# Designing a minibinder for a Roadblock/LAMTOR2 domain protein

The binder covers a mostly helical surface of the target, a Roadblock/LAMTOR2 domain-containing protein from Nitrospirota, where greasy side chains lie among charged ones. The 66-residue minibinder meets it with its first and third helices. All structures and outcomes here are computed, and none is measured.

Target sequence: MNFKESLKKLSEKIDDLMGVAIAASDGIIVEEYRADPTLDLNSIVAEFGALWRTVDKTSQSVELGSSQEITIVTERAVVLVKKINPEYFLLLAVASEKNFGKGRFLLRMEAATLVEELS

Starting binder: SNKEKFLKLLDLLKQIKDVKEAKTPDSKKIIKELVKEFREVFSKFKKNASPAKIRFLEETLDYALN

Computed backbone of the complex, before any changes:
Amino acid sequence: MNFKESLKKLSEKIDDLMGVAIAASDGIIVEEYRADPTLDLNSIVAEFGALWRTVDKTSQSVELGSSQEITIVTERAVVLVKKINPEYFLLLAVASEKNFGKGRFLLRMEAATLVEELS
Amino acid sequence: SNKEKFLKLLDLLKQIKDVKEAKTPDSKKIIKELVKEFREVFSKFKKNASPAKIRFLEETLDYALN
């Protein structure tokens, strides 16, 4: 599967996309797309990846299993993080809440596609 | 294979959602045709599919249609 083509197709469907990335579990970006090339997507992925790992540890510590996705709503963005497998996650940032449902749908579909193609 | 069927079902769900959101004069007809294709592939997929994948596909179809 070509990660770059997958992210490009996803980006074409979301009007207010800020950025989307596939990253390794340690926060290193494997593939990305930015609507604005000046977006500091590296910092976003690193910081929210670290946050997700903490959430994952917490959910496991209370025996609820591995964290599958998180959504963070900030003043300027909605950030969605979706687990692909233990090695990779998807991150999507959109500028407004109007595309939150669509973004979540597309992120879930892409994650499911990648899980099947990597297996 | 069931892997190929699963990926086809995901693609059909994406198409259904796109057509639903486009709201063209032909959307209802196209959605009916896409849902028919989805159900045909899904019935074959379910024969060897995990309950988790079956539930995921059912829930996602409902979301895409509403």

Each candidate is compared with its parent, the best design so far. Residues belong to the binder unless marked as the target's.

## Candidate 1

Q: Is predicted binding enhanced by K3H?

A: No, it is essentially unaltered, and the parent stays. K3 in helix 1 rests against target E116 and hydrogen-bonds to its backbone. Histidine also touches and hydrogen-bonds to that glutamate, which may explain the tie, although D18 loses its salt bridge to target K13.

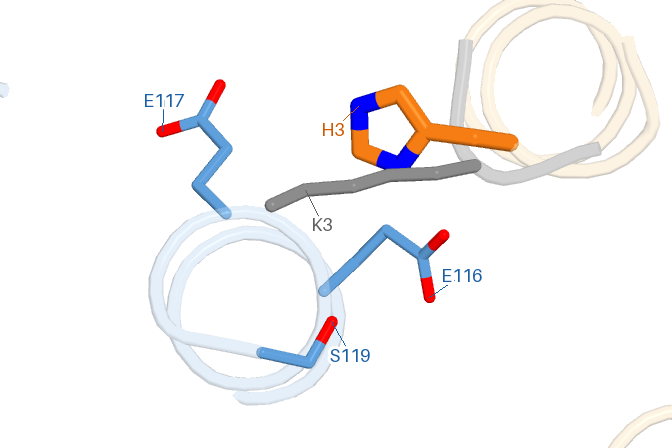
K3H near target E116, E117 and S119, with the old side chain gray, the new one orange and target residues blue. The close-ups each come from a single predicted structure, whose polar contacts are dashed; the discussion ignores those that don't recur across predictions.

## Candidate 2

Q: What is the verdict on L10F: tighter, looser or the same predicted binding?

A: Looser. L10 in helix 1 nestles against target M109, A112 and T113. The variant cannot be placed reliably, but a rigid ring may be too bulky here.

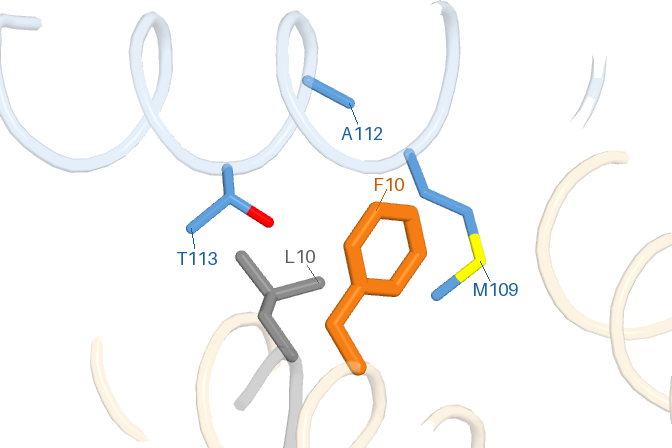
L10F with target M109, A112 and T113.

## Candidate 3

Q: If we make D18V and E21Y, do we lose predicted affinity?

A: Yes, it falls. These helix 1 acids pair with target K13 and K102, respectively, and neither replacement can form a salt bridge. That is a plausible cost, though the modelled complex is uncertain.

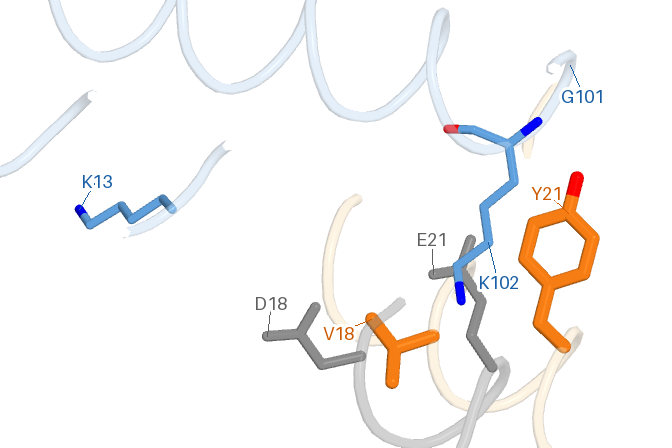
D18V and E21Y with target K13, G101 and K102.

## Candidate 4

Q: Does L10Y enhance predicted binding?

A: No, it diminishes it, and no dependable binding arrangement emerges. Two aromatics now fall short of leucine, suggesting limited room beside target M109, A112 and T113.

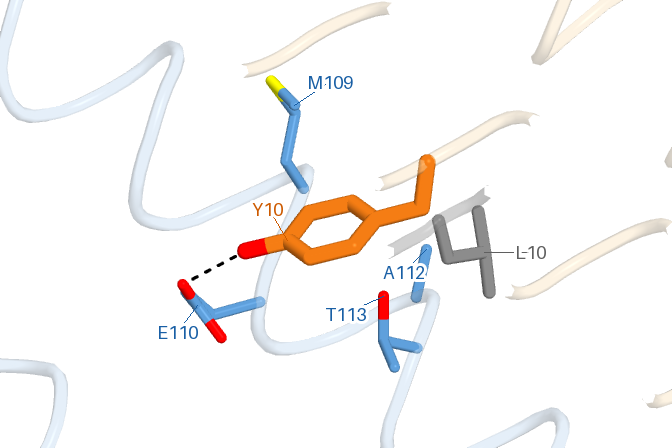
L10Y with target M109, E110, A112 and T113.

## Candidate 5

Q: Is L7F with F56A predicted to bind more tightly, more loosely or the same?

A: More loosely. L7 in helix 1 touches target T113 and E116, while F56 in helix 3 covers target A112. Crowding at one site or a cavity at the other could be responsible, but the variant's placement is too uncertain to tell.

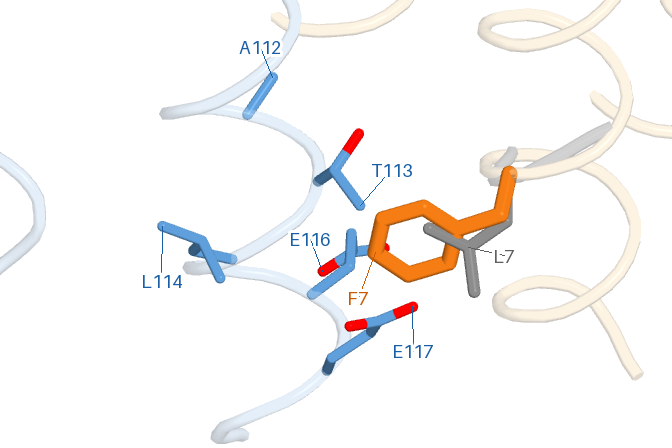
L7F, laid onto the parent's pose, near target T113, E116 and E117.

## Candidate 6

Q: Do L10F and E21L together cost predicted affinity?

A: Yes, it drops, and the new contacts cannot be trusted. L10F is already unfavorable alone, so the effect of removing the charge opposite target K102 remains unclear.

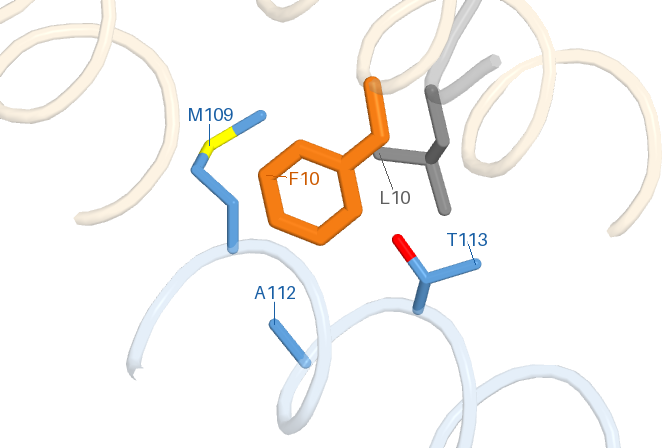
L10F beside target M109, A112 and T113.

## Candidate 7

Q: Is modelled binding enhanced by L13F and K14E?

A: No, it is diminished. Both original helix 1 residues lean on target M109. With no reliable complex, one can only suspect that the ring fits poorly or that the acid is unwelcome near target E110.

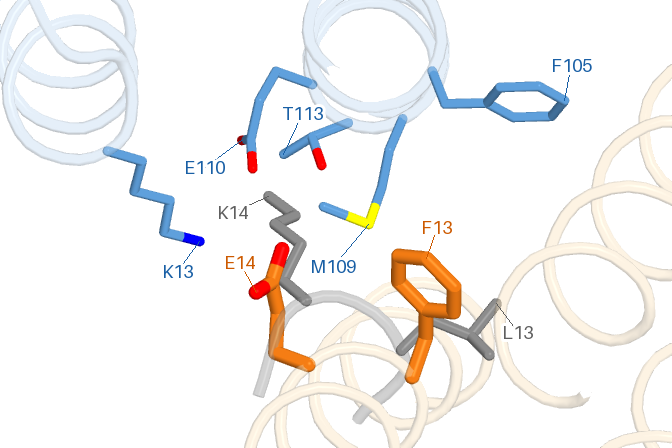
L13F and K14E near target F105, M109 and E110.

## Candidate 8

Q: Tighter, looser or the same: what is predicted for K3E with K14D?

A: Looser, again without a trustworthy placement. The lysines touching target E116 and M109 become acids, which the target's nearby glutamates may repel.

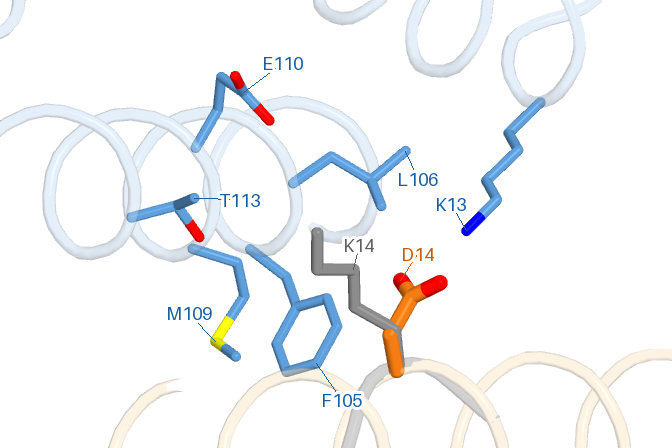
K14D, laid onto the parent's pose, near target L106, M109 and E110.

## Candidate 9

Q: If we make K14V and K17N, do we lose predicted affinity?

A: No, we gain a great deal, and this becomes the parent. In helix 1, V14 keeps the contact with target M109 and N17 keeps that with target F105. F56 and T60 now reach target M109, while L10 leaves it and F6 leaves target A112. Shedding two long, charged side chains may let the binder settle better on this greasy patch, though neither change can claim the credit alone.

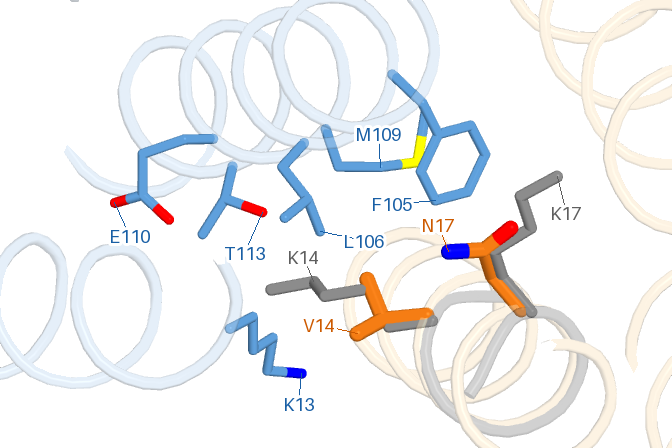
K14V and K17N with target F105, L106 and M109.

## Candidate 10

Q: Do K3Q and V14Y enhance predicted binding?

A: No, it is greatly diminished. Q3 keeps the hydrogen bond to target E116's backbone but loses the parent's packing there and its bond to target S119. Y14 spreads onto target L106 as well as M109, while F56 loses target M109. The larger ring may disturb the fit, though either change could be responsible.

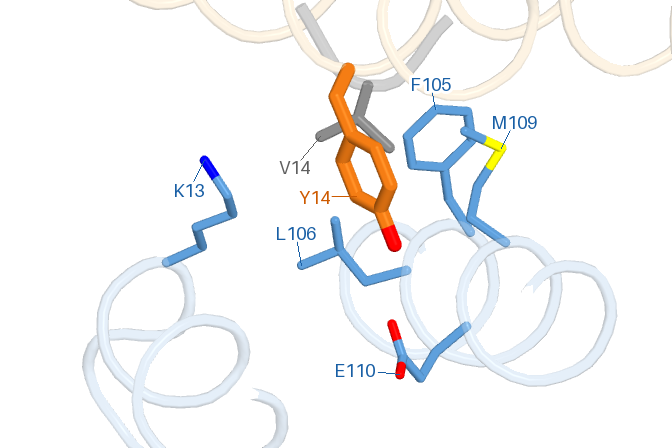
V14Y with target F105, L106 and M109.

## Candidate 11

Q: What is the predicted verdict on L7I with N17Q: tighter, looser or the same?

A: Looser. In this parent L7 spans target T113, E116 and E117, but I7 touches only the middle one. Q17 still meets target F105, so isoleucine's different branching is the more visible suspect.

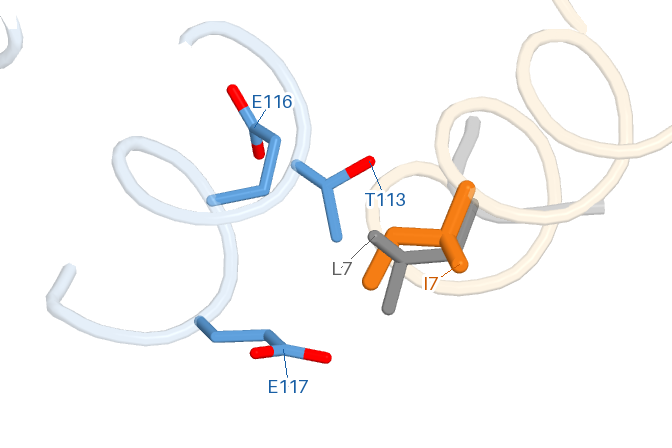
L7I with target T113, E116 and E117.

## Candidate 12

Q: Do we lose predicted affinity with F6Y and V14K?

A: Yes, it falls sharply. Y6 in helix 1 touches target E116 as F6 does. K14 stays on target M109 and adds a salt bridge to target E110 and a hydrogen bond to target T113, yet L7 loses target E117 and T60 loses target M109. New polar bonds may not repay disturbed packing, although the hydroxyl on Y6 could also contribute.

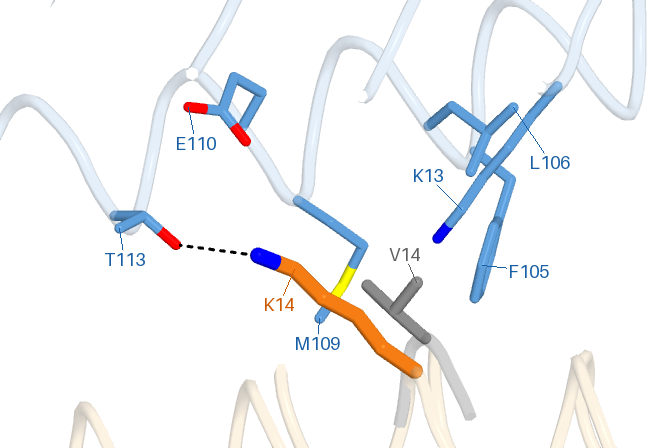
V14K with target M109, E110 and T113.

## Candidate 13

Q: Is predicted binding enhanced by E21W?

A: No, it is diminished. Tryptophan lies against target G101 and K102 but gives up the salt bridge to that lysine. Charge pairing seems more valuable here than extra surface.

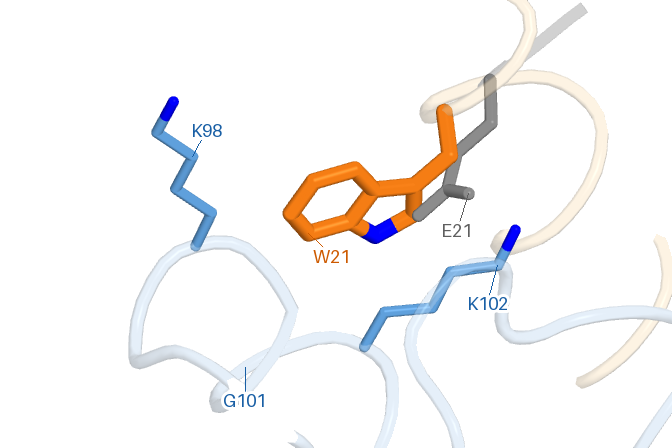
E21W with target K98, G101 and K102.

## Candidate 14

Q: Does T60N give tighter, looser or the same modelled binding?

A: Tighter, and N60 is carried forward. T60 in helix 3 touches target F105 and M109, whereas asparagine keeps only the methionine. The contacts do not explain the gain.

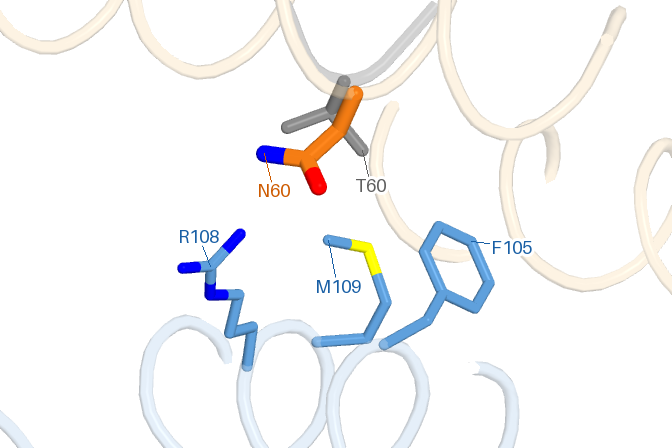
T60N with target F105, R108 and M109.

## Candidate 15

Q: If we make F6K and K53H, does predicted affinity suffer?

A: Yes, it falls. K6 gains a salt bridge to target E116 but lacks the contact F6 makes with target A112 in this parent. H53 in helix 3 loses K53's bridge to target E116 and finds no lasting partner. Relocating the charge apparently fails to make up for these losses.

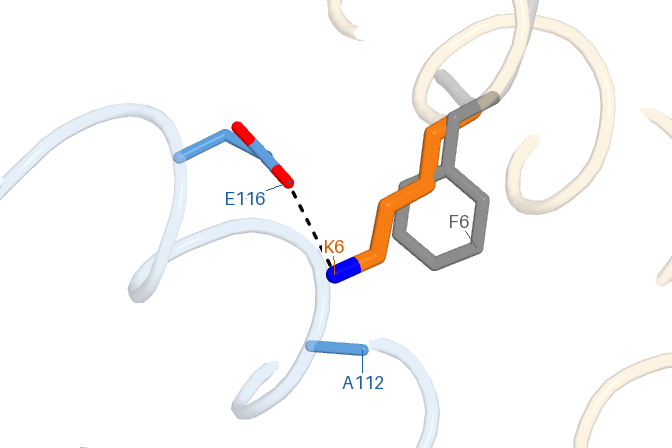
F6K with target A112 and E116.

## Candidate 16

Q: Does N60P enhance predicted binding?

A: No, it diminishes it. Proline touches target F105 as well as M109, and E59 gains a salt bridge to target R108. However, proline lacks a backbone amide hydrogen and may distort helix 3.

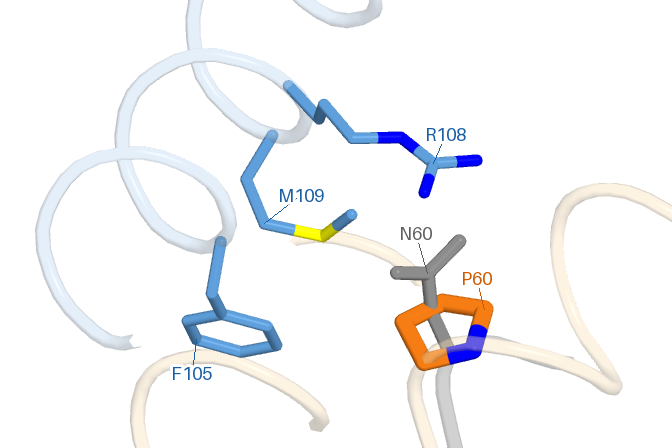
N60P with target F105, R108 and M109.

## Candidate 17

Q: Tighter, looser or the same: how are E21L and F56Y predicted to fare together?

A: Looser. L21 touches target K102 without a salt bridge. Y56 keeps target M109 and A112, and both it and N60 form hydrogen bonds to target R108, while Y63 loses its bond to target G101's backbone. The missing charge pair may matter, as with E21W, but tyrosine could share the blame.

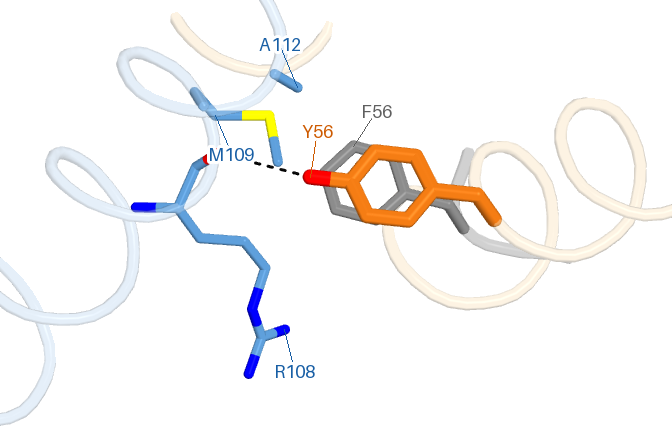
F56Y with target R108, M109 and A112.

## Candidate 18

Q: If we make N17W and A64V, do we lose predicted affinity?

A: No, we gain it, and both changes are kept. W17 extends from target F105 to G101 and K102, while V64 in helix 3 stays against target F105. F56 now touches target R108 and N60 hydrogen-bonds to it, although Y63 loses its bond to target G101. Fuller burial of the target's phenylalanine is a plausible reason, with the two contributions unresolved.

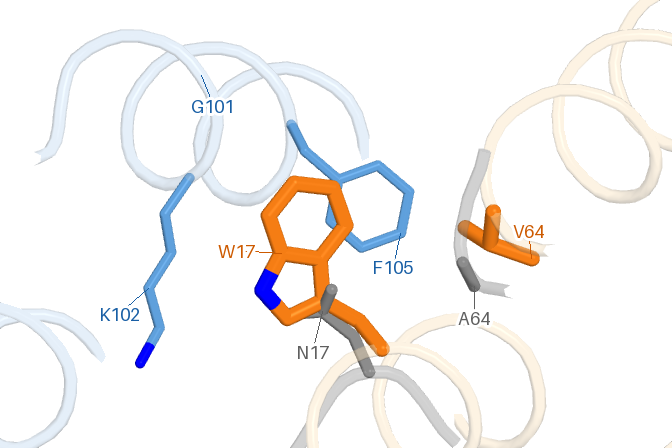
N17W and A64V with target G101, K102 and F105.

## Candidate 19

Q: Is predicted binding enhanced by F56Y alone?

A: No, it is diminished. Tyrosine keeps target M109 and A112 but trades packing on target R108 for a hydrogen bond to its backbone. That bond may not cover the cost of stripping water from the hydroxyl.

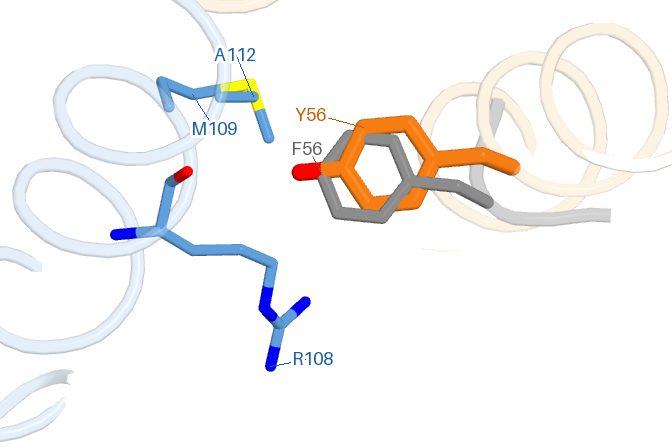
F56Y beside target R108, M109 and A112.

## The resulting design

Candidate 18 is the best overall, carrying K14V, K17W, T60N and A64V relative to the start. Its predicted binding is far better than the starting binder's, and its interface is modelled with confidence.

Final binder: SNKEKFLKLLDLLVQIWDVKEAKTPDSKKIIKELVKEFREVFSKFKKNASPAKIRFLEENLDYVLN

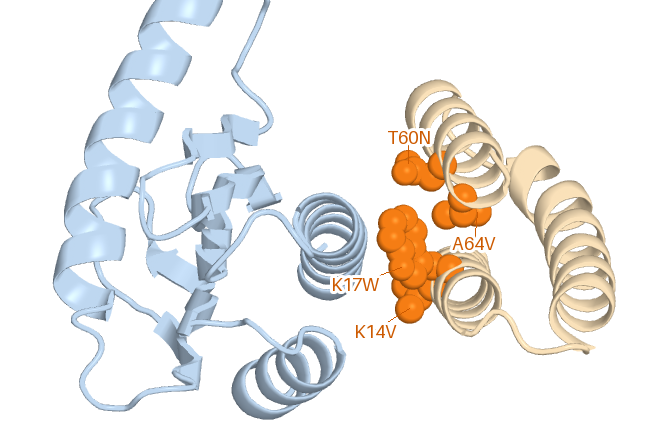
The final complex, with the target pale blue, the binder pale orange and side chains that differ from the start as orange spheres.

## What this target wants

The predictions favor a largely nonpolar center over target F105, M109, A112 and T113. It is built from leucines at binder positions 7, 10 and 13, phenylalanines at 6 and 56, and a compact V14. W17, Y63 and V64 surround target F105. The preferences at 14, 17 and 64 rest on paired changes and are less certain.

Around this center, the favored design has E21 opposite target K102, D18 opposite target K13, K53 opposite target E116 and N60 beside target R108. Position 3 accepts lysine or histidine.

The predictions argue against aromatics at 10, tyrosine at 56, proline at 60 and removing the acid at 21. More tentatively, they disfavor charged or bulky residues at 14. An added hydrogen bond or salt bridge does not by itself ensure better predicted binding.